The target is Suppressor of fused protein (SUFU), possibly a single domain of it: MSTPESATVAFPHNWTADLLKTLPMIAPARQFTYPRQIAGEEDTLARGALLLMVRPPAGGSFLATCALGFTDPSVPSGLFPCPNPDELCAVAGGYAYIIDTLQPERSTHIPLKPVVEVLPVPSHHLLVFTGFHTIYAWGANGQAWHTQRLSWEGIRITGIEGDALHGTGWNMLTDQDVPFTVDLRNGQHQGGGFS

The starting binder is a nanobody (VHH): EVQLVESGGRLVRTGGSLRLSCAASGDIIRKVRMGWFRQAPGKEREVVAEITRTPGLAWHADFVKGRFTISRDNAKNTVYLQMNSLKPEDTAVYYCAADGGSEKEGEYDHWGQGTQVTVSS

Predicted starting complex, target first:
Amino acid sequence: MSTPESATVAFPHNWTADLLKTLPMIAPARQFTYPRQIAGEEDTLARGALLLMVRPPAGGSFLATCALGFTDPSVPSGLFPCPNPDELCAVAGGYAYIIDTLQPERSTHIPLKPVVEVLPVPSHHLLVFTGFHTIYAWGANGQAWHTQRLSWEGIRITGIEGDALHGTGWNMLTDQDVPFTVDLRNGQHQGGGFS
Amino acid sequence: EVQLVESGGRLVRTGGSLRLSCAASGDIIRKVRMGWFRQAPGKEREVVAEITRTPGLAWHADFVKGRFTISRDNAKNTVYLQMNSLKPEDTAVYYCAADGGSEKEGEYDHWGQGTQVTVSS
């Protein structure tokens, strides 16, 4: 179960933000589109967008337009605080963007297409993203780690015990979901559905 | 061994419709991510559409925007590309591809031989 709108968040943050259903009647002076890539993708918003009014602690409000990856409701959309309290994570149809709210032209597109689950892990100061094949972790200073392939397709997180993140990955050859563990400190794994 | 066989490519007029099929045989890959790509003469191969295993999420390139639809029939181990409102710039060899174990996210390592689609003025 994804948490598309939930601010079920374990990290303090210095910004506030609101999801918008439609563009504001009065256009904000500060606007940013994610991804910023323009050449050859002049209509990166063809699948729609997640719209946010972001209010950082300084520097003035801005409109963030986050291009949707997938339109299927089974992938998440929503807002998440990050281990860095000045960063915001916007997930738009499984495309996850980390936005520096103090310098909104700076952003990172999480390299999972799609992200199927976002899991805050405050004990390790990580925001953890699950894709179909791998798991990616974002810390206070940027990318913390990215696992090797854990699954032929499909990952389920089953829990956390100490430094171990537990889950299952699918093995196509046996048609079985196979347990794995990932060390939250470095992203190294044991087990999983991908041999 | 996985084999992918495309079919359905032919000559059609501008504005016409065409349905491509990709039958997978050999080792069963009915539950992996698959995609359609195309390559026009003198151009690089480009992604047209992708469809995931579960829940079968479909993604289409921006230039397709409503004209093409990828779908799959897992019982027949077949992926389709429905192509409507065809334009001359859609002329290309269309390839089916499957993720057969690539280490990198989103890479494909099994490819069919391709089927030619030609759209006349």
């Amino acid at each position: 179960m994804s948490t598309p709108e939930s601010a079920t968040v374990a990290f303090p943050h210095n910004w506030t933000a609101d999801l918008l259903k439609t563009l504001p009647m009065i256009a904000p002076a500060r606007q940013f589109t994610y991804p910023r890539q323009i050449a050859g993708e002049e209509d990166t918003l063809a699948r729609g967008a997640l719209l946010l009014m972001v209010r950082p602690p300084a520097g003035g409000s801005f409109l963030a337009t986050c291009a949707l990856g997938f339109t299927d409701p089974s992938v998440p959309s929503g807002l998440f605080p990050c281990p860095n309290p000045d960063e915001l994570c916007a997930v738009a149809g499984g495309y996850a963007y980390i936005i520096d709210t103090l310098q909104p032209e700076r952003s990172t597109h999480i390299p999972l297409k799609p992200v199927v689950e976002v899991l805050p892990v405050p004990s390790h100061h990580l925001l953890v993203f699950t894709g179909f094949h791998t798991i990616y972790a974002w810390g206070a200073n940027g990318q913390a780690w990215h696992t090797q392939r854990l699954s032929w397709e499909g990952i389920r997180i089953t829990g956390i015990e100490g430094d171990a993140l537990h889950g299952t990955g699918w093995n196509m050859l046996t048609d079985q979901d196979v347990p794995f563990t990932v060390d939250l400190r470095n992203g190294q794994h044991q087990g999983g559905g991908f041999s | 061994e996985v084999q992918l066989v495309e079919s359905g490519g032919r000559l059609v007029r501008t504005g016409g419709s065409l349905r491509l099929s990709c039958a997978a045989s050999g080792d069963i890959i009915r539950k992996v991510r698959m995609g359609w790509f195309r390559q026009a003469p003198g151009k690089e191969r480009e992604v047209v559409a992708e469809i995931t295993r579960t829940p079968g999420l479909a993604w289409h390139a921006d230039f397709v925007k409503g004209r093409f639809t990828i779908s799959r029939d897992n019982a027949k181990n077949t992926v389709y590309l429905q192509m409507n409102s065809l334009k001359p710039e859609d002329t290309a060899v269309y390839y089916c591809a499957a993720d057969g174990g690539s280490e990198k996210e989103g890479e494909y390592d099994h490819w069919g031989q391709g089927t030619q689609v030609t759209v006349s003025s």

All structures and binding outcomes described here come from computational prediction, not from measurement. Residues are numbered sequentially along each chain, without an antibody numbering scheme.

The site on SUFU consists mostly of loops. The nanobody's CDR1 lies against target W170 and M172, while CDR2 covers target F70 and F132 and hydrogen bonds to E153. CDR3 makes polar contacts with target H133 and R149, and framework residues D62 and K65 form salt bridges with target R47 and D43, respectively. Each variant is built on and compared with the baseline, the best design so far.

R33A/L57I is predicted to bind worse than the starting design. Binder R33 hydrogen bonds to the backbone of target K113 and, through its own backbone, to E153, while binder L57 rests on target F70 and D72. The variant cannot be placed reliably, and the effects of its mutations cannot be separated.

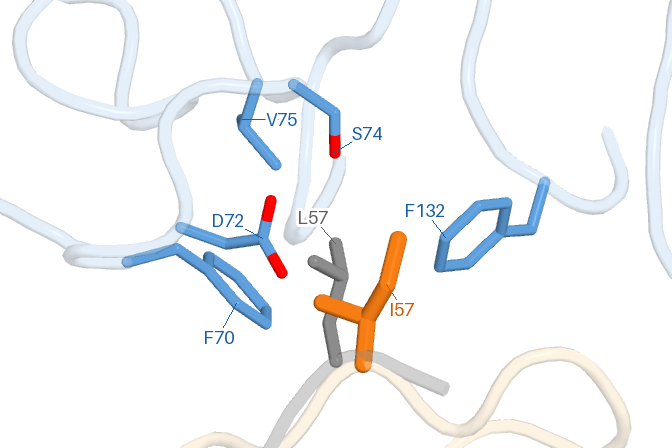
L57I near target F70, D72 and V75, with the old side chain in gray, the new one in orange and target residues in blue. These views use one predicted model apiece and draw its polar contacts as dashes; some don't hold up in repeat predictions, and the text doesn't count them.

R53I is predicted to be deleterious. Binder R53, in CDR2, lies against target W170 and E153 and hydrogen bonds with the latter. The variant's position is uncertain, but a short, nonpolar isoleucine probably cannot replace the reach and hydrogen bonding of arginine.

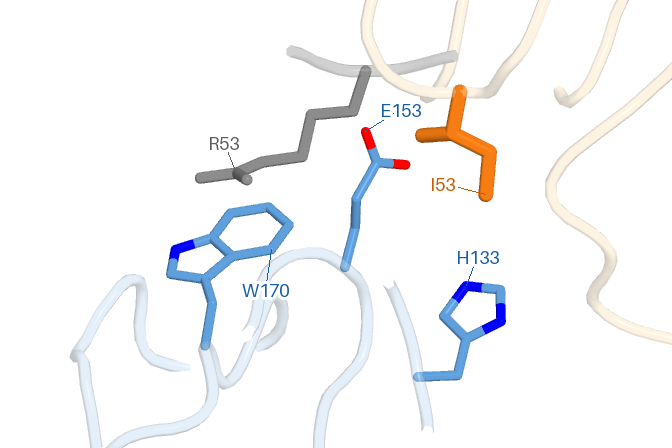
R53I beside target H133, E153 and W170.

With G101D, predicted binding is worse. This CDR3 glycine only grazes target R149, W152 and F194. Aspartate could in principle pair with that arginine, yet no dependable complex emerges, so the loop may need glycine's small size or flexibility.

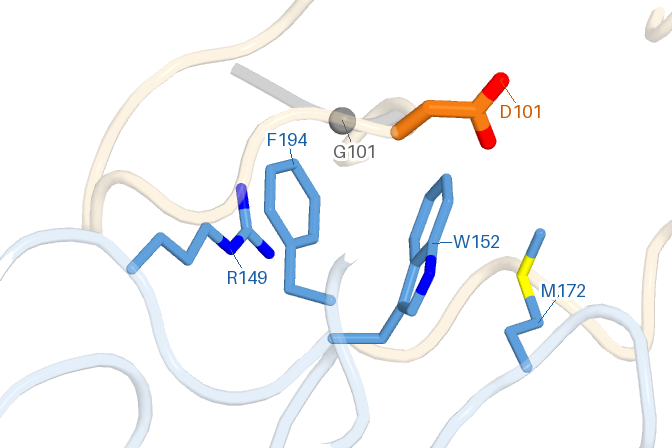
G101D laid onto the earlier design's pose, near target R149, W152 and F194.

L57F/G100P is predicted to bind worse. It puts a bulkier ring where binder L57 meets target F70 and D72, and stiffens CDR3 at a glycine that skims target W152. Either crowding or backbone strain could be responsible, and there is no trustworthy structure to decide between them.

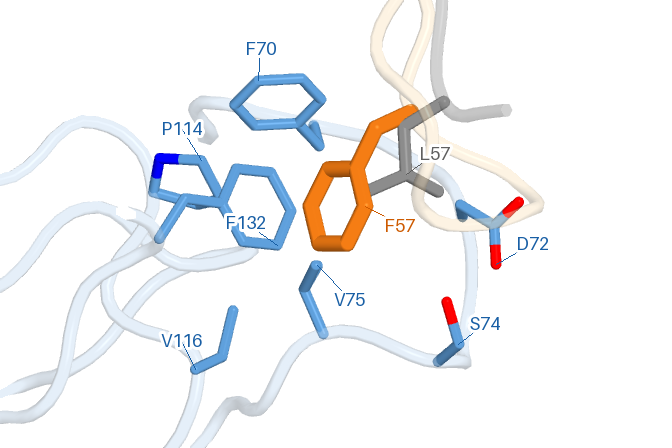
L57F superimposed on the earlier design's pose, among target F70, D72, V75 and F132.

T52A is predicted to bind far better and becomes the baseline. Alanine keeps this CDR2 position in contact with target F132. Elsewhere, binder L57 gains contact with target V75, and binder R33 loses its hydrogen bonds to target K113 and E153. Removing threonine's hydroxyl and methyl groups may let the loop settle more comfortably against the aromatic ring.

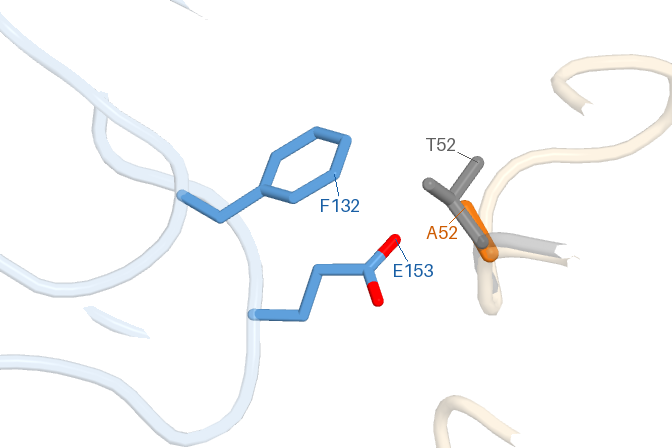
T52A next to target F132 and E153.

E103Q is predicted to be neutral, so the baseline stays. In CDR3, E103 has only glancing contact with target Q148, R149 and F194, whereas glutamine, whose amide can donate a hydrogen bond, forms one to the R149 backbone. An added hydrogen bond need not bring a net gain, perhaps because it replaces bonds to water.

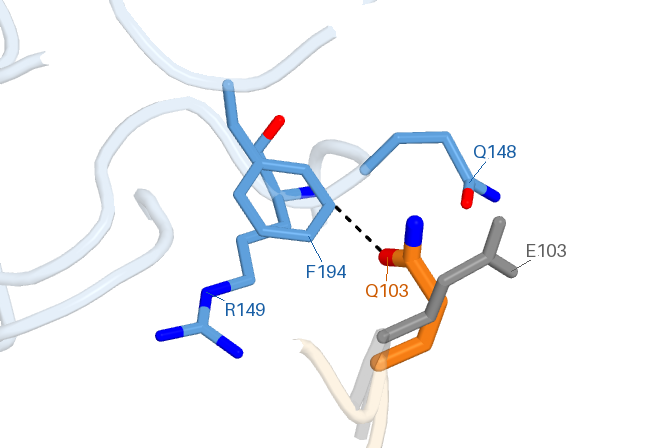
E103Q near target Q148, R149 and F194.

R53A/S102Q is predicted to be strongly deleterious. It removes the arginine side chain that lies along target E153 and W170, and enlarges a CDR3 serine whose backbone bonds to target R149. No reliable binding mode results. Losing the arginine is a plausible cause given R53I, though S102Q may contribute.

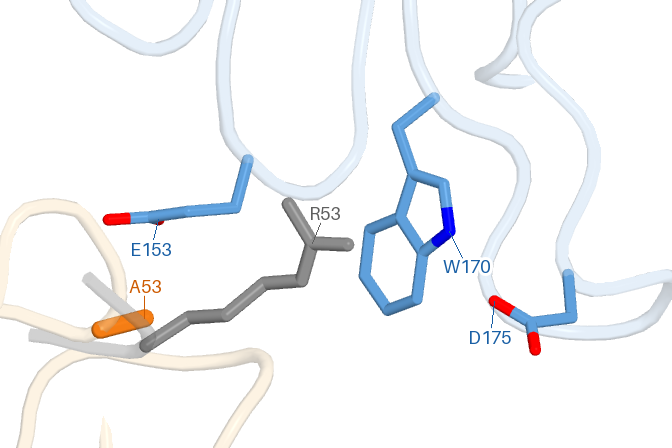
R53A with target E153, W170 and D175.

R33A/E103Q is predicted to bind better, and both mutations are carried forward. By now binder R33 only brushes target H133 and E153, so alanine gives up little, while binder Q103 again bonds to the target R149 backbone. Since E103Q alone is neutral on the same baseline, the gain seems to need R33A, possibly because it removes an underused bulky charge. R33A's earlier appearance differs both in its partner mutation and in the hydrogen bonds R33 makes there.

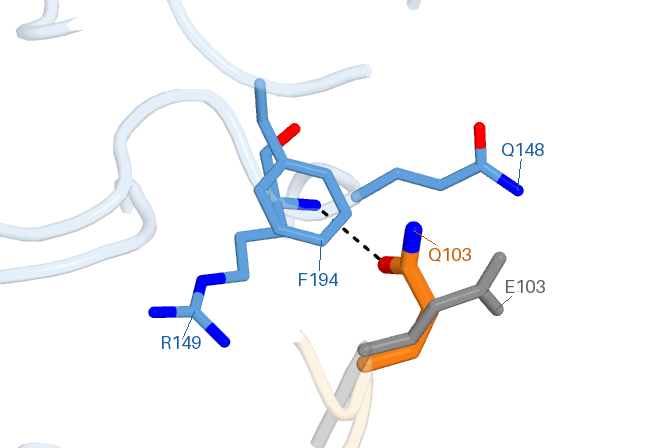
E103Q alongside target Q148, R149 and F194.

For E105P, the prediction is worse binding. Proline still touches target H133 but cannot make the hydrogen bond that this CDR3 glutamate provides. Binder Q103 trades its bond to target R149 for contact with F194, and the salt bridge from binder K65 to target D43 disappears, suggesting a disturbance that spreads beyond the loop.

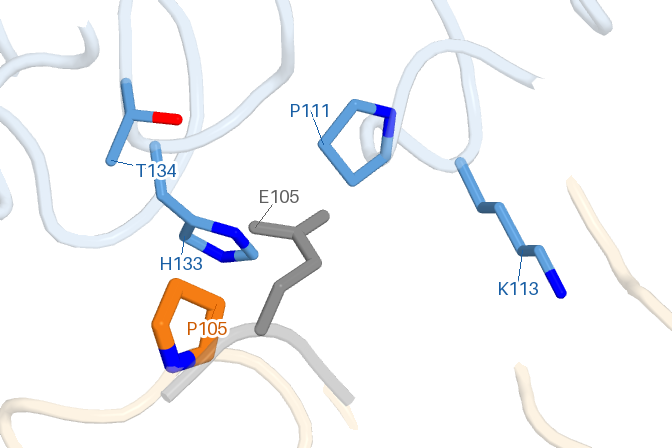
E105P beside target K113, H133 and T134.

T54S/E105L is predicted to bind far worse. Binder T54 hydrogen bonds to target E153 through both backbone and side chain, and binder E105 bonds to target H133. Serine retains a hydroxyl, whereas leucine has no polar side-chain group. That makes E105L a reasonable suspect, but the variant has no well-defined placement and neither mutation is tested alone.

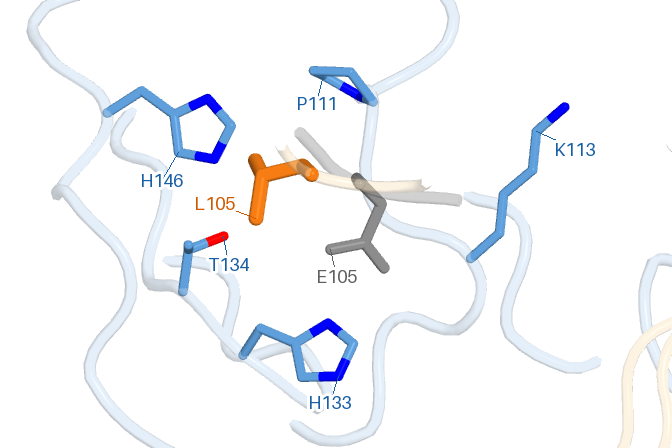
E105L near target K113, H133 and H146.

R30S/E105P is predicted to be highly deleterious. Proline again replaces the hydrogen bond to target H133 with simple packing. Binder W59 also loses its hold on target R47 and G69, and binder D62 leaves target A46. The drop exceeds that of E105P alone, which implicates R30S in this combination. Neither residue at binder position 30 touches SUFU consistently, so any effect is presumably indirect.

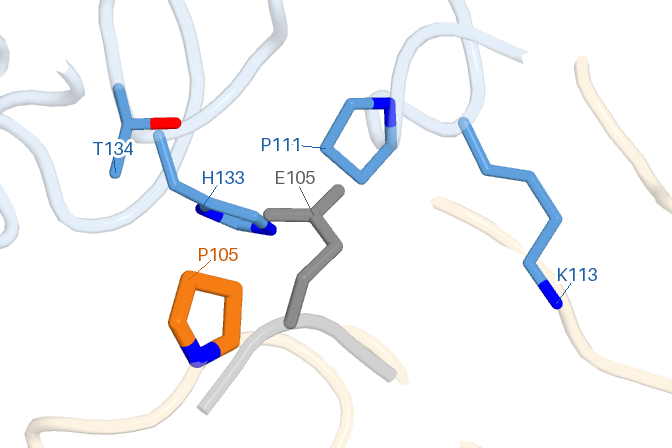
E105P with target P111, K113, H133 and T134.

R30G/A52T is predicted to bind worse. Binder position 30 still has no lasting contact, and the restored threonine touches target E153 as well as F132. Binder K31 gains contact with target M172, while binder D62 loses target A46. The result fits a preference for alanine at 52, although glycine could also loosen CDR1.

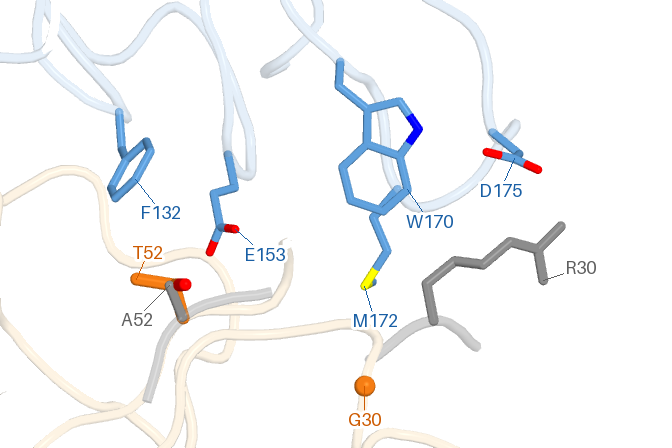
A52T and R30G with target F132, E153, W170 and M172.

P55K is predicted to be beneficial and joins the baseline. Neither proline nor lysine at this CDR2 position makes a persistent contact, and the only other change is that binder D62 loses contact with target A46. The contacts do not explain the gain; a less constrained loop backbone is one possibility.

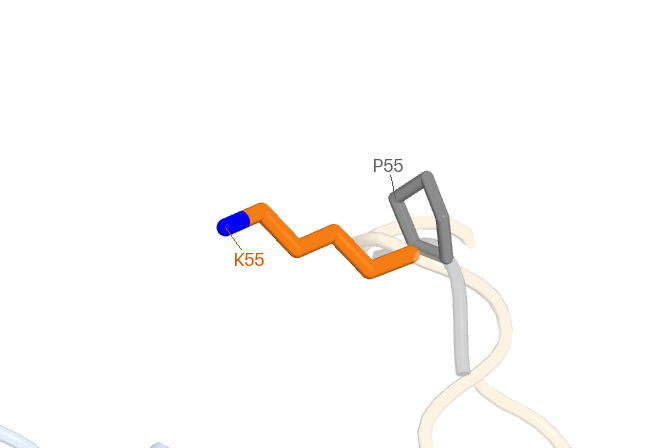
P55K, with no target residue close enough to be drawn.

L57I/A58P is predicted to bind better, giving a new baseline. Isoleucine keeps leucine's contacts with target F70, D72 and V75 but gives up F132. Binder A58 scarcely reaches target F70, whereas proline sits against target D72, and binder I28 gains contact with target L173. A branched side chain next to a proline may hold CDR2 in a suitable shape, but the credit belongs to the pair.

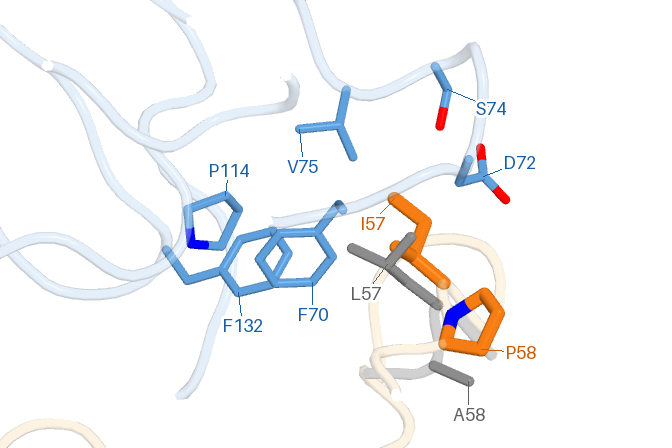
L57I and A58P among target F70, D72, V75 and F132.

With K31F/G100W, predicted binding is far worse. Binder K31 is now only in marginal contact with target W170 and D175, as is binder G100 with target W152. Adding aromatic rings near tryptophans can improve packing, but this variant finds no convincing fit, perhaps because there is too little room.

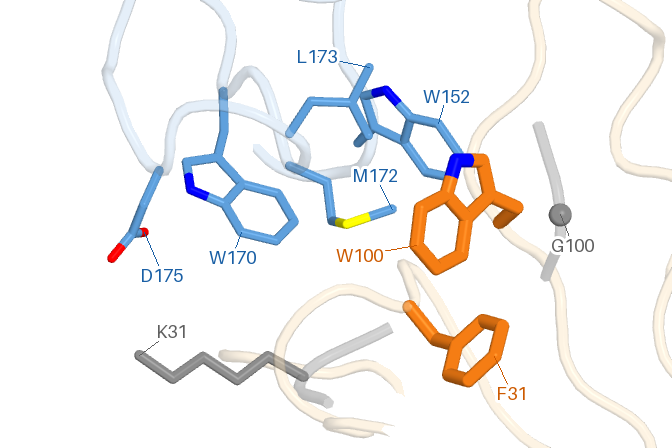
K31F and G100W laid onto the earlier design's pose, near target W152, W170 and D175.

R53A/S102R is predicted to be deleterious. Binder A53 still bonds to target E153 through its own backbone, but loses arginine's bond to the E153 backbone and its contact with W170. Binder R102 loses serine's backbone bond to target R149, possibly through repulsion between like charges. The bonds from binder Q103 to target R149 and from binder E105 to target H133 vanish too, as does binder T54's contact with target F132.

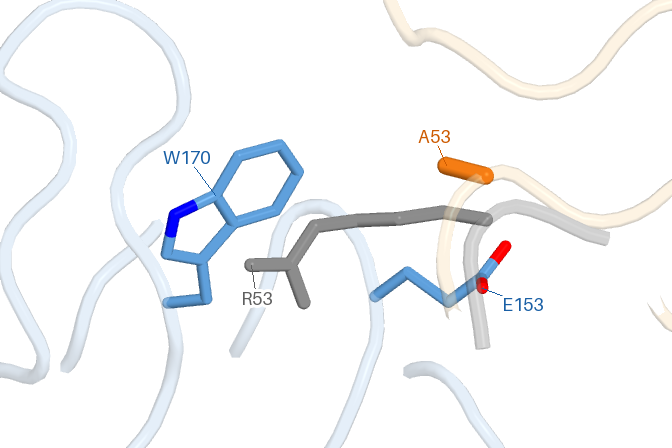
R53A beside target E153 and W170.

R53Y is predicted to bind worse. Tyrosine preserves contact with target W170, and its backbone still bonds to target E153. However, arginine's packing against E153 and its bond to that residue's backbone are gone, and binder T54 leaves target F132. Covering the tryptophan appears to be only part of arginine's role.

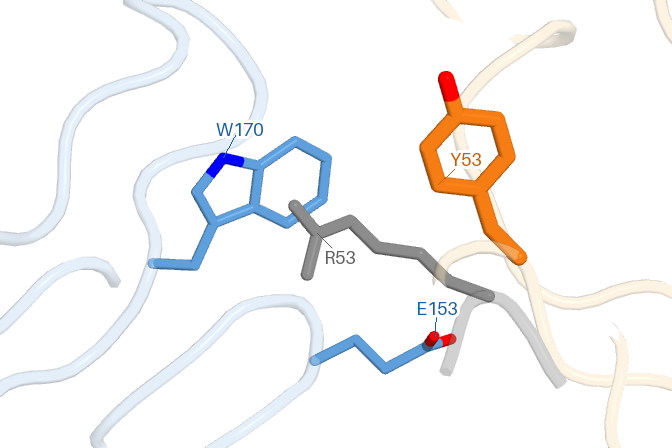
R53Y beside target E153 and W170.

A33Y/A52R is predicted to bind far worse. Binder Y33 makes little contact with target F132 or E153, and binder R52 lies against E153 instead of F132. Binder R53 loses its bond to the target E153 backbone, binder E50 its salt bridge with target K113, and binder I28 its contact with target L173. Together, the large side chains seem to displace their neighbors.

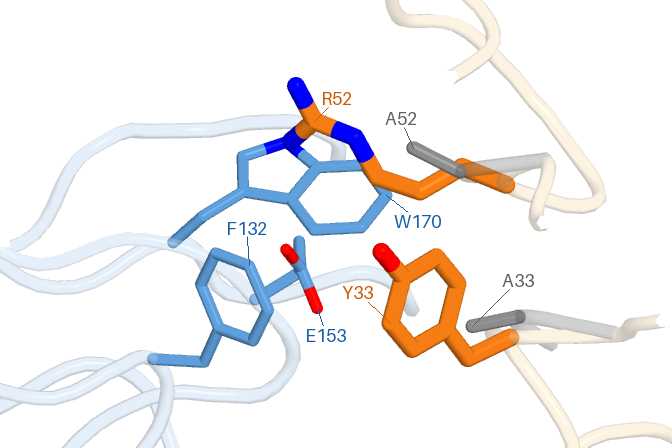
A52R and A33Y near target F132, E153 and W170, with the old binder laid onto the new pose.

The best design carries R33A/T52A/P55K/L57I/A58P/E103Q. It is predicted to bind far better than the start, and its interface is modelled with confidence.

Its sequence is: EVQLVESGGRLVRTGGSLRLSCAASGDIIRKVAMGWFRQAPGKEREVVAEIARTKGIPWHADFVKGRFTISRDNAKNTVYLQMNSLKPEDTAVYYCAADGGSQKEGEYDHWGQGTQVTVSS

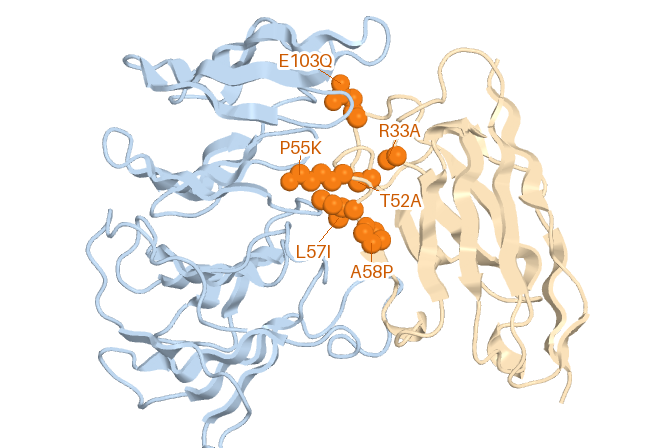
The whole final complex, with SUFU in pale blue, the nanobody in pale orange and side chains that differ from the start as orange spheres.

Against this site, the predictions favor an interface centered on CDR2. Binder position 52 suits a small alanine against target F132, while R53 and T54 of the binder hydrogen bond to target E153, with the arginine also covering W170. Binder I57, P58 and W59 supply largely nonpolar surface for the target patch around F70, D72 and V75. Alanine at binder 33 and lysine at 55 are favored in this setting despite little direct contact.

Around that center, the favored binder places hydrophobic I28 and V32 on target M172, pairs its acidic E50 with target K113, and uses framework H60 and D62 to hydrogen bond with the target loop from E42 to R47. CDR3 is best kept polar, with D99, S102 and Q103 engaging target R149, and E105 bonding to target H133. The predictions argue against replacing binder R53, G101 or E105. With less certainty, because the evidence comes from paired mutations, they also disfavor removing binder R30 or adding bulk at binder positions 33, 52, 100 and 102.